Shaping an antibody against a bacterial DUF385 domain-containing protein

How does an antibody grip a surface that offers so few polar handles? Our site, on a bacterial DUF385 domain-containing protein, consists largely of helices bearing leucine, isoleucine and phenylalanine. Burying such side chains is favorable, but they give little directional guidance, so recognition depends heavily on shape.

Here is the target: MIWRLFINPITIFILKSPLHYLLSHFFIVLHVEGKKTRKKYFIPVSFFEHKKGLLSCVTDKPNIWWRNLTDVEEIKILFKGKEVCSKINIEADDFEYIFPKLNALFTHSRIDGFFGQVGYKNGKPIKEDAEGAAKRMVLIELDFSES

And here is the starting antibody Fv: VH: QVQLPESGPRLVKPSETLSLTCSVSGESSEYYELYWTWIRQHPGKGLEWIGNIYSNGNTNYSPSLKTRLTISIDTSKNQFYLRLNSATAADTAVYYCARGVSIIKGGKILFNVIDVWGQGTTVTVSS VL: DIVMTQSPLSLPVTPGEPASISCRSSQSVLNIFGLNELDWYLQKPGQSPQLLIYLADLRFSGVPDRFSGSGSGTYFTLKISRVEAEDVGVYYCMQSLQYPHTFGQGTKVEIK

Backbone model:
């Protein structure tokens, strides 16, 4: 019980470390609060910035932490050394919404493609692999473009 | 601010072992792994990568030096070491220790970079 | 081993003018994630090397924006938009895709 109340020192270390200039290019930190426990979690995730203030992230469905965010309209994130308040959209089940967005993400990010088990042909994601990823993964969209 | 002080004898006789120590700091995480590197620079020449070591003791060595080279680490002392056996005049150089960072996602290294260098120490191999 | 070849090896410059250094690798330094494992270092006179650019085009912390990197695969360029007196020294490219990691020969930048 008490162990789950401790702030993850690795998460804090990423963004307050001399190494933050290397890490913050590839990771952001989501500030998540548990719905029932009110326990705070700091979740590092990789991201892709489509344009200034518009980010996409993915995570696997079996991870449980994202379920705390489905009823939340805004969260704090740590982005390139700054805390920002961002609008958030979580999509786990709407294939018609998720697939085109993940396919675009995999086109621009071979990192996310690799971890989504997406192969490439002629420089483009293999469609069947991207469809499978869209069924296994959760899309997280962050919007702080108006702040 | 990270500093990587090198130390060891500045004069080494031919056939003896060149030995250097570097003091290190910092801890690895799920998202990055620190590793420690030796690089040398011969008088008036460019940089030559010698080898590196991770905190778990895994090493990578330059093939040209591998038969004479040992890199080791003592995490309890926050030090890593260079030993180069059977020294010759060709080993005369400035020796740098340097910090490498492996950026990690999902247990895979995305890339490596050397971001901090020590001040260097000159080692002369001479009778 | 991946051989790194820099050009020019000596680059006399006039302050205020642009400078350009090229680096060619004998094999692609692009990794499976689409990242070029090619870094640029500056060794100022009497100093240790310092990181300028990593992953071909990312400026390290504290590096002035007059420095920029570009390129992919086997050919890379470091540019200084307006050379300043403190930019003198030897510039090295380095690949970290494969062991052994290897440096270019260095490019000595000095004031005319």
């Amino acid at each position: 019980m008490i162990w789950r109340l401790f702030i993850n020192p690795i998460t804090i270390f990423i963004l307050k470390s001399p190494l933050h200039y290397l890490l913050s290019h590839f990771f952001i930190v989501l500030h998540v609060e548990g719905k029932k426990t009110r326990k705070k979690y700091f979740i590092p995730v990789s991201f892709f910035e489509h344009k200034k203030g518009l980010l996409s992230c993915v995570t696997d469905k079996p991870n449980i932490w994202w379920r705390n965010l489905t009823d939340v309209e805004e969260i704090k994130i740590l982005f390139k050394g700054k805390e920002v308040c961002s609008k958030i959209n979580i999509e786990a089940d709407d294939f018609e919404y998720i697939f085109p967005k993940l396919n675009a993400l995999f086109t621009h990010s071979r990192i996310d493609g690799f971890f989504g088990q997406v192969g490439y042909k002629n420089g483009k994601p293999i469609k069947e692999d991207a469809e499978g990823a869209a069924k296994r993964m959760v899309l997280i969209e962050l919007d702080f473009s108006e702040s | 601010q990270v500093q990587l002080p090198e130390s060891g004898p500045r004069l080494v006789k031919p056939s003896e072992t060149l030995s250097l120590t570097c003091s290190v700091s910092g801890e690895s995480s799920e998202y990055y792994e620190l590793y420690w590197t030796w690089i040398r620079q011969h008088p008036g020449k460019g940089l030559e990568w010698i080898g590196n070591i991770y905190s778990n003791g895994n090493t990578n060595y330059s093939p040209s030096l591998k038969t004479r080279l040992t890199i080791s680490i003592d995490t309890s002392k926050n030090q890593f070491y260079l030993r180069l056996n059977s020294a010759t005049a060709a080993d005369t150089a400035v020796y740098y220790c340097a910090r490498g960072v492996s950026i990690i996602k999902g247990g895979k290294i995305l890339f490596n970079v050397i971001d901090v260098w020590g001040q260097g120490t000159t080692v002369t191999v001479s009778s | 081993d991946i051989v790194m070849t820099q050009s020019p090896l000596s680059l006399p410059v006039t302050p205020g003018e642009p400078a350009s250094i090229s680096c060619r690798s004998s094999q692609s330094v692009l990794n499976i994630f689409g990242l070029n494992e090619l870094d640029w270092y500056l060794q100022k006179p009497g100093q240790s090397p310092q990181l300028l650019i990593y992953l071909a085009d990312l400026r390290f912390s504290g590096v002035p924006d007059r420095f920029s990197g570009s390129g992919s695969g086997t050919y890379f360029t470091l540019k200084i938009s307006r050379v300043e007196a403190e930019d003198v020294g030897v510039y090295y490219c380095m690949q970290s895709l494969q062991y052994p990691h290897t440096f270019g020969q260095g490019t000595k930048v000095e004031i005319k």

Every structure and every verdict on binding here is predicted by computation, and none is measured. H: and L: mark the heavy and light chains, target residues have no prefix, and numbering runs sequentially along each chain.

In the starting design, our first running best, CDR-H3 stretches from L19 and L22 across F26 to F114 and F115, flanked by CDR-H1 and the light chain.

We begin with H:K105M + H:K108Y + L:Y54H. In CDR-H3, H:K105 lies against F27, I111 and F115 and hydrogen-bonds to S46, while H:K108 meets F114 and F115. The framework residue L:Y54 touches L22 and hydrogen-bonds to the Y21 backbone. This mutant is a far poorer predicted binder. It cannot be placed reliably on the target, and the three effects are entangled.

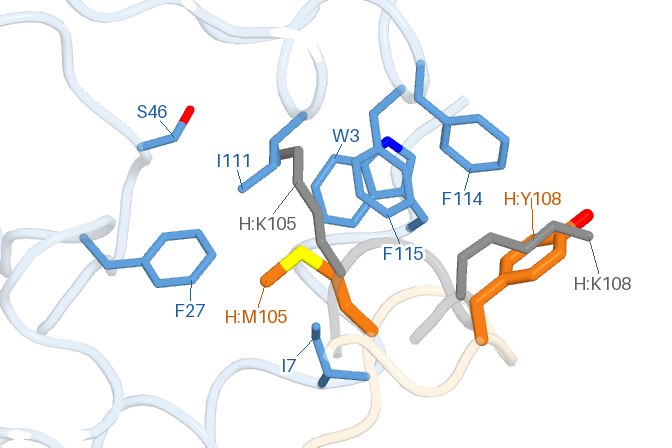
H:K105M + H:K108Y near F27, S46, F114 and F115, with old side chains gray, new ones orange and target residues blue. The close-ups each come from a single predicted structure, whose polar contacts are dashed; some don't hold up in repeat predictions, and the text doesn't count them.

Next comes H:I104W + H:D115M + L:Y54W. In CDR-H3, H:I104 grazes F27 and H:D115 grazes L19 and L22, while L:Y54 holds the Y21 backbone. The result is a much poorer predicted binder, with no dependable arrangement. Perhaps the tryptophans need more room than there is.

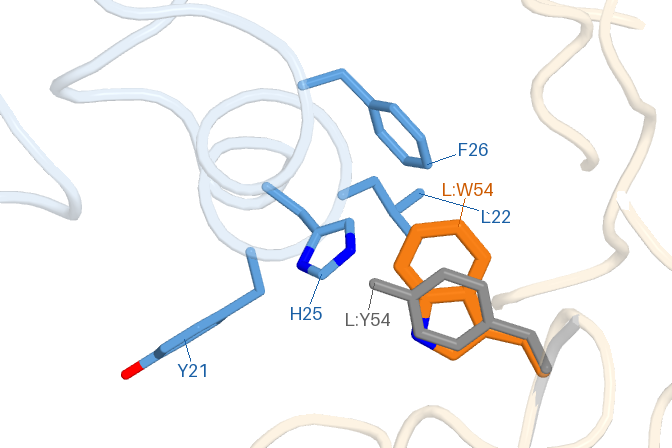
L:Y54W, placed on the earlier pose, near Y21, L22, H25 and F26.

Now take L:Y54H alone, replacing the tyrosine beside Y21 and L22. We get a far poorer predicted binder whose position is uncertain. The shorter histidine may miss a backbone hydrogen bond that this version of the interface relies on.

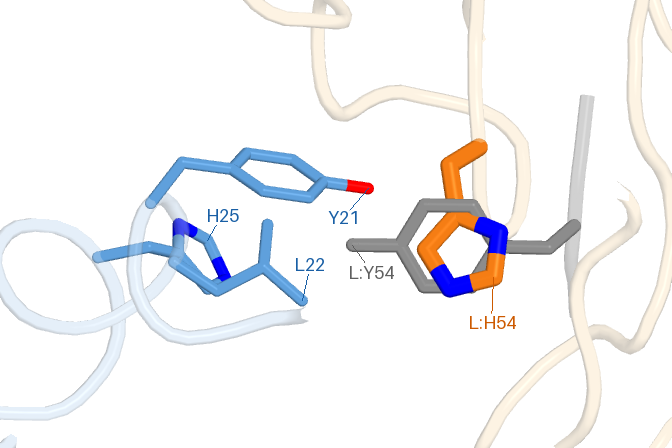
L:Y54H beside Y21, L22 and H25.

In H:Y31F + H:K105M + H:K108Y, the CDR-H1 tyrosine against I10 and P44 loses its hydroxyl, and both lysines beside F115 are replaced. This is a much poorer predicted binder, with no trustworthy contacts to explain why.

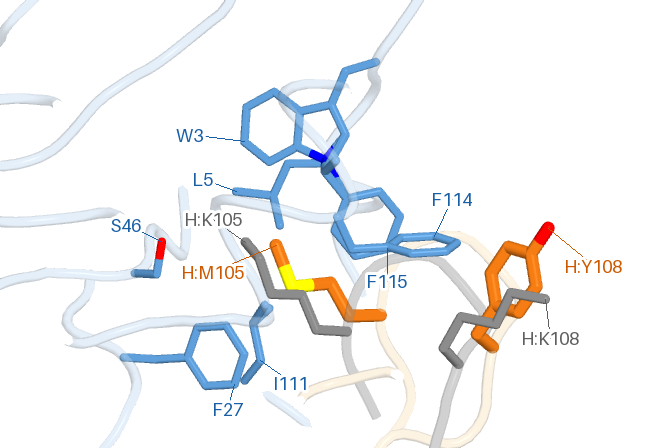
H:K105M + H:K108Y among F27, S46, I111, F114 and F115.

L:G34A adds a methyl group in CDR-L1, where the glycine makes no lasting contact. The mutant is a better predicted binder and becomes the running best. The alanine rests against R110, probably extending the interface, and it may also stiffen the loop.

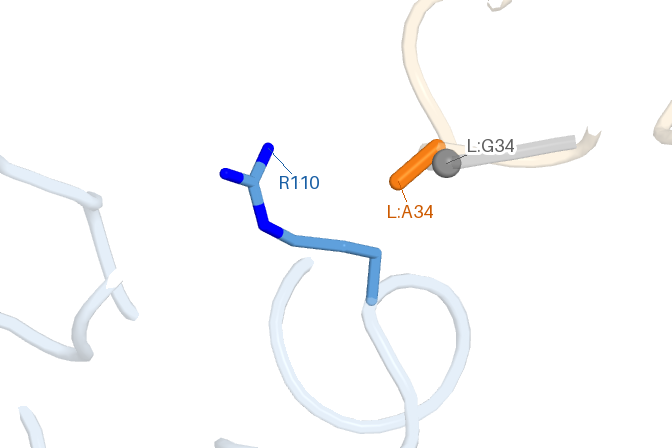
L:G34A beside R110.

On that background comes H:S29D + H:V101I + L:F60N. H:S29 in CDR-H1 skims I12, H:V101 in CDR-H3 sits against L19 and L22, and L:F60 in CDR-L2 also covers L22. Out comes a far poorer predicted binder, lacking a convincing fit. Trading a ring for a polar amide beside leucine is one plausible cost.

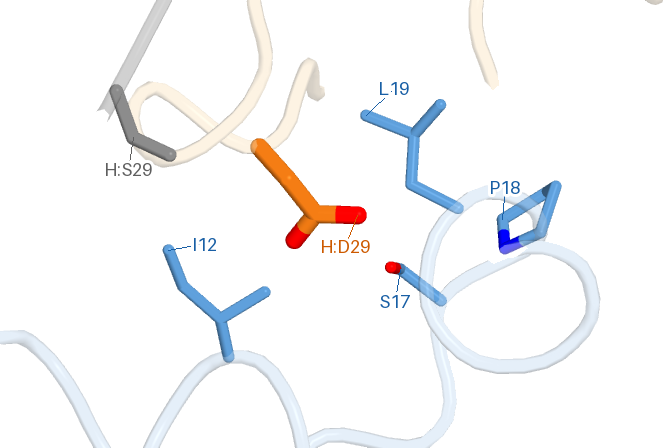
H:S29D, placed on the earlier pose, near I12, S17, P18 and L19.

Consider H:K105M + H:G106K + H:K108Y. In the running best, H:K105 touches F27 and F115, hydrogen-bonds to S46 and forms a salt bridge with D112. H:G106 brushes F115, and H:K108 lies along F114 and F115. Together the changes make a better predicted binder, and we keep all three. H:M105 gives up the polar bonds and nestles among F27, S46, I111 and F115. H:K106 reaches F115, and H:Y108 meets F114 and F115. Elsewhere, H:L110 gains F26 and L:F33 gains F115. Methionine and tyrosine plausibly suit this oily patch, but the same pair appears in two earlier losing mutants, so the accompanying changes seem to matter.

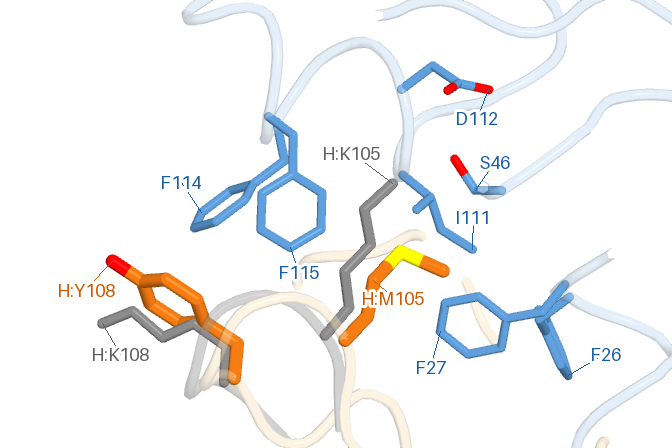
H:K105M + H:K108Y with F27, S46, I111, D112, F114 and F115.

H:F111H alters the CDR-H3 ring that leans on F26. It gives a much poorer predicted binder, which finds no clear seat. In these surroundings, a smaller, more polar ring may cover F26 less well.

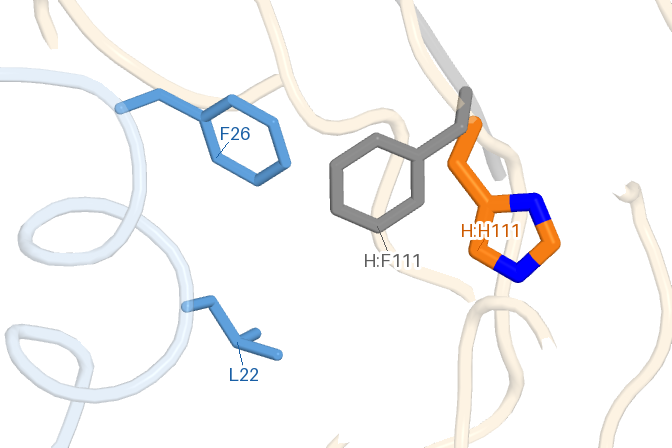
H:F111H, placed on the earlier pose, beside L22 and F26.

What about H:S102N + H:F111H + L:Y54H? H:S102, in CDR-H3, has no consistent partner, H:F111 touches F26, and L:Y54 engages L22 and the Y21 backbone. This mutant is a better predicted binder and takes over as the running best. H:H111 stays on F26, and L:H54 stays on L22 without the hydrogen bond. H:I103 gains F26, and H:D115 settles against L22. Each histidine is damaging alone in an earlier background, and the contacts do not really explain the reversal. H:N102 still has no steady partner on the target, though it might influence the loop's shape.

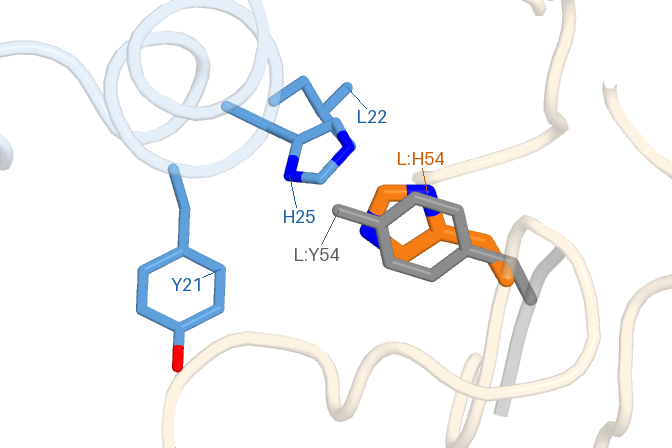
L:Y54H near Y21, L22 and H25.

L:I32D puts aspartate in place of the CDR-L1 isoleucine touching F114. We obtain a far poorer predicted binder with an unresolved placement. A carboxylate is costly to strip of water, and a phenyl ring probably offers little in return.

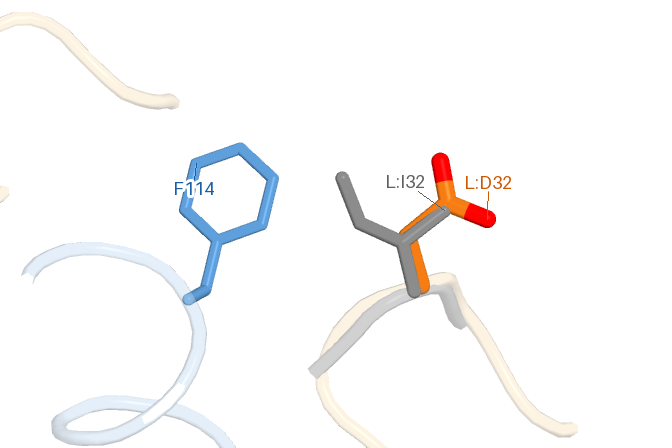
L:I32D, placed on the earlier pose, beside F114.

Then we have H:V101F + H:H111F + L:F60A. The valine contacts L19 and L22, the histidine F26, and the phenylalanine L22. The combination is a much poorer predicted binder, and the antibody shifts. H:F101 has no stable contact, H:F111 meets L22 and F26, and L:A60 touches Y21. H:K106 gains a salt bridge with D60 and H:L110 picks up F27 and F115, but H:Y31 loses F27 and P44, and H:Y32 loses L19. Possibly the redistributed bulk around L22 pries CDR-H1 away.

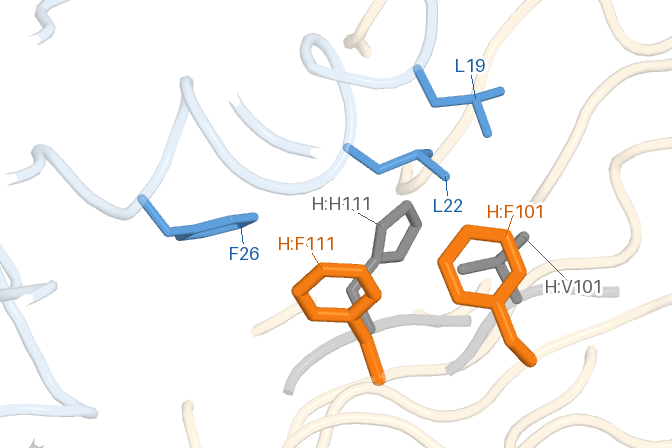
H:V101F + H:H111F near L19, L22 and F26.

In H:S29N + H:Y31H + H:I104R, the serine has no regular contact, the tyrosine spans I10, F27 and P44, and the isoleucine just reaches F27. This makes a far poorer predicted binder, with no credible docking. Added polarity around F27 may be responsible.

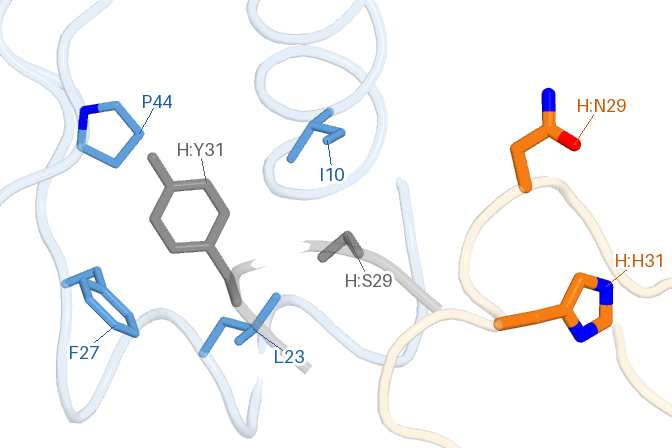
H:S29N + H:Y31H, placed on the earlier pose, near I10, L23, F27 and P44.

H:Y108L + H:H111R + L:F60Y changes the rings that face F114 and F115, F26, and L22, respectively. A much poorer predicted binder results, its geometry uncertain. Losing aromatic packing in CDR-H3 is a reasonable suspect, though no change is isolated.

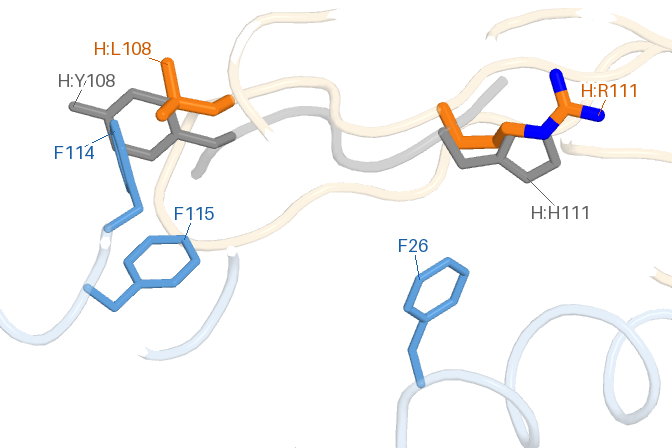
H:Y108L + H:H111R, placed on the earlier pose, near F26, F114 and F115.

Turn to H:Y31F + H:R99S + L:F33Y. H:Y31 covers I10, F27 and P44, H:R99 in CDR-H3 brushes L19, and L:F33 sits among I111, F114 and F115. The mutant is a far poorer predicted binder, without a reliable complex. A buried hydroxyl at L:33 could be costly, as could losing the arginine or the hydroxyl of H:Y31.

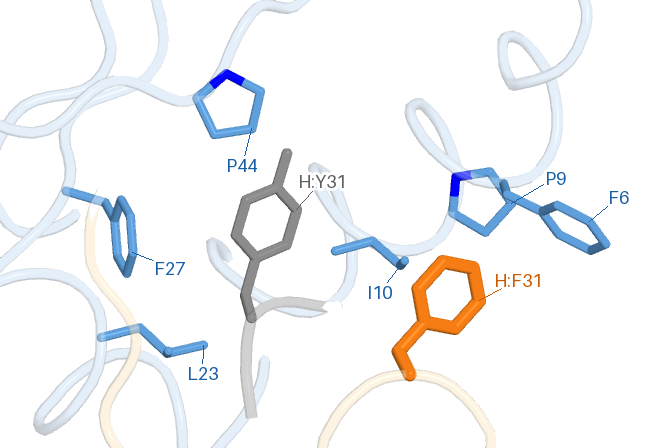
H:Y31F, placed on the earlier pose, near I10, L23, F27 and P44.

H:Y108H exchanges the tyrosine against F114 and F115 for histidine. That alone yields a much poorer predicted binder, with no well-defined position. Histidine may offer too little nonpolar reach, which both tyrosine and the original lysine's long chain can supply.

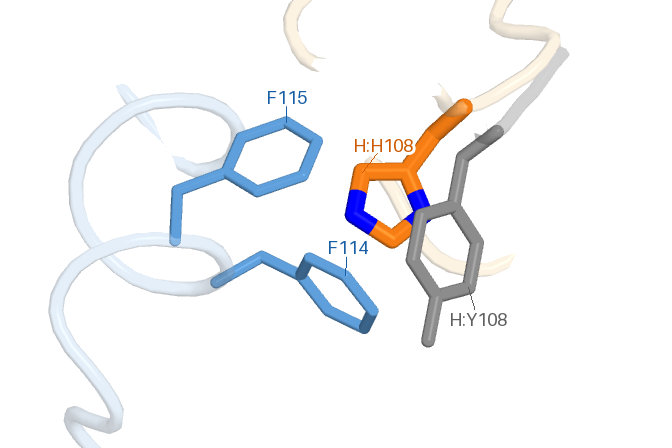
H:Y108H, placed on the earlier pose, beside F114 and F115.

The overall best therefore carries H:S102N + H:K105M + H:G106K + H:K108Y + H:F111H + L:G34A + L:Y54H. It is a far better predicted binder than the start, with a confidently modelled interface.

Here is its sequence: VH: QVQLPESGPRLVKPSETLSLTCSVSGESSEYYELYWTWIRQHPGKGLEWIGNIYSNGNTNYSPSLKTRLTISIDTSKNQFYLRLNSATAADTAVYYCARGVNIIMKGYILHNVIDVWGQGTTVTVSS VL: DIVMTQSPLSLPVTPGEPASISCRSSQSVLNIFALNELDWYLQKPGQSPQLLIHLADLRFSGVPDRFSGSGSGTYFTLKISRVEAEDVGVYYCMQSLQYPHTFGQGTKVEIK

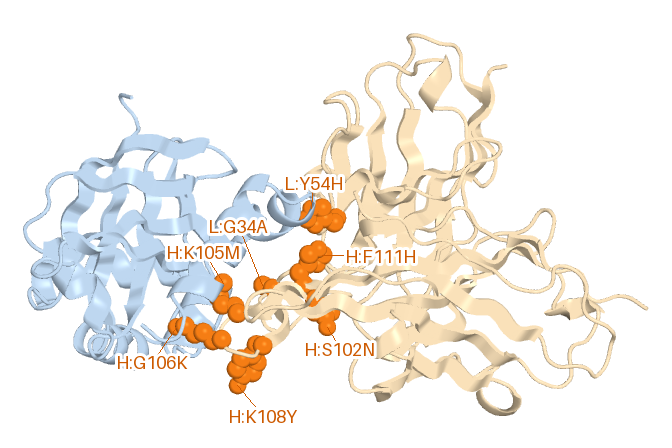
The whole final complex, with the target pale blue, the binder pale orange and side chains that differ from the start as orange spheres.

So what does this target want? The predictions favor broad nonpolar coverage. Around I111, F114 and F115, that means methionine at H:105 and tyrosine at H:108, together with H:K106, and hydrophobic L:I32 and L:F33. A small alanine at L:34 extends the edge to R110. Around L19, L22 and L23, they favor compact H:V101, aliphatic H:I103, and the rings of H:Y32 and L:F60, with H:Y31 bridging I10, F27 and P44. F26 is best served by a ring at H:111 among aliphatic neighbors.

The predictions disfavor aspartate at L:32 and histidine at H:108 and, less certainly, extra bulk at H:101 or loss of the ring at L:60. They favor histidines at H:111 and L:54 only as a set with H:N102, so judge each side chain together with the changes around it.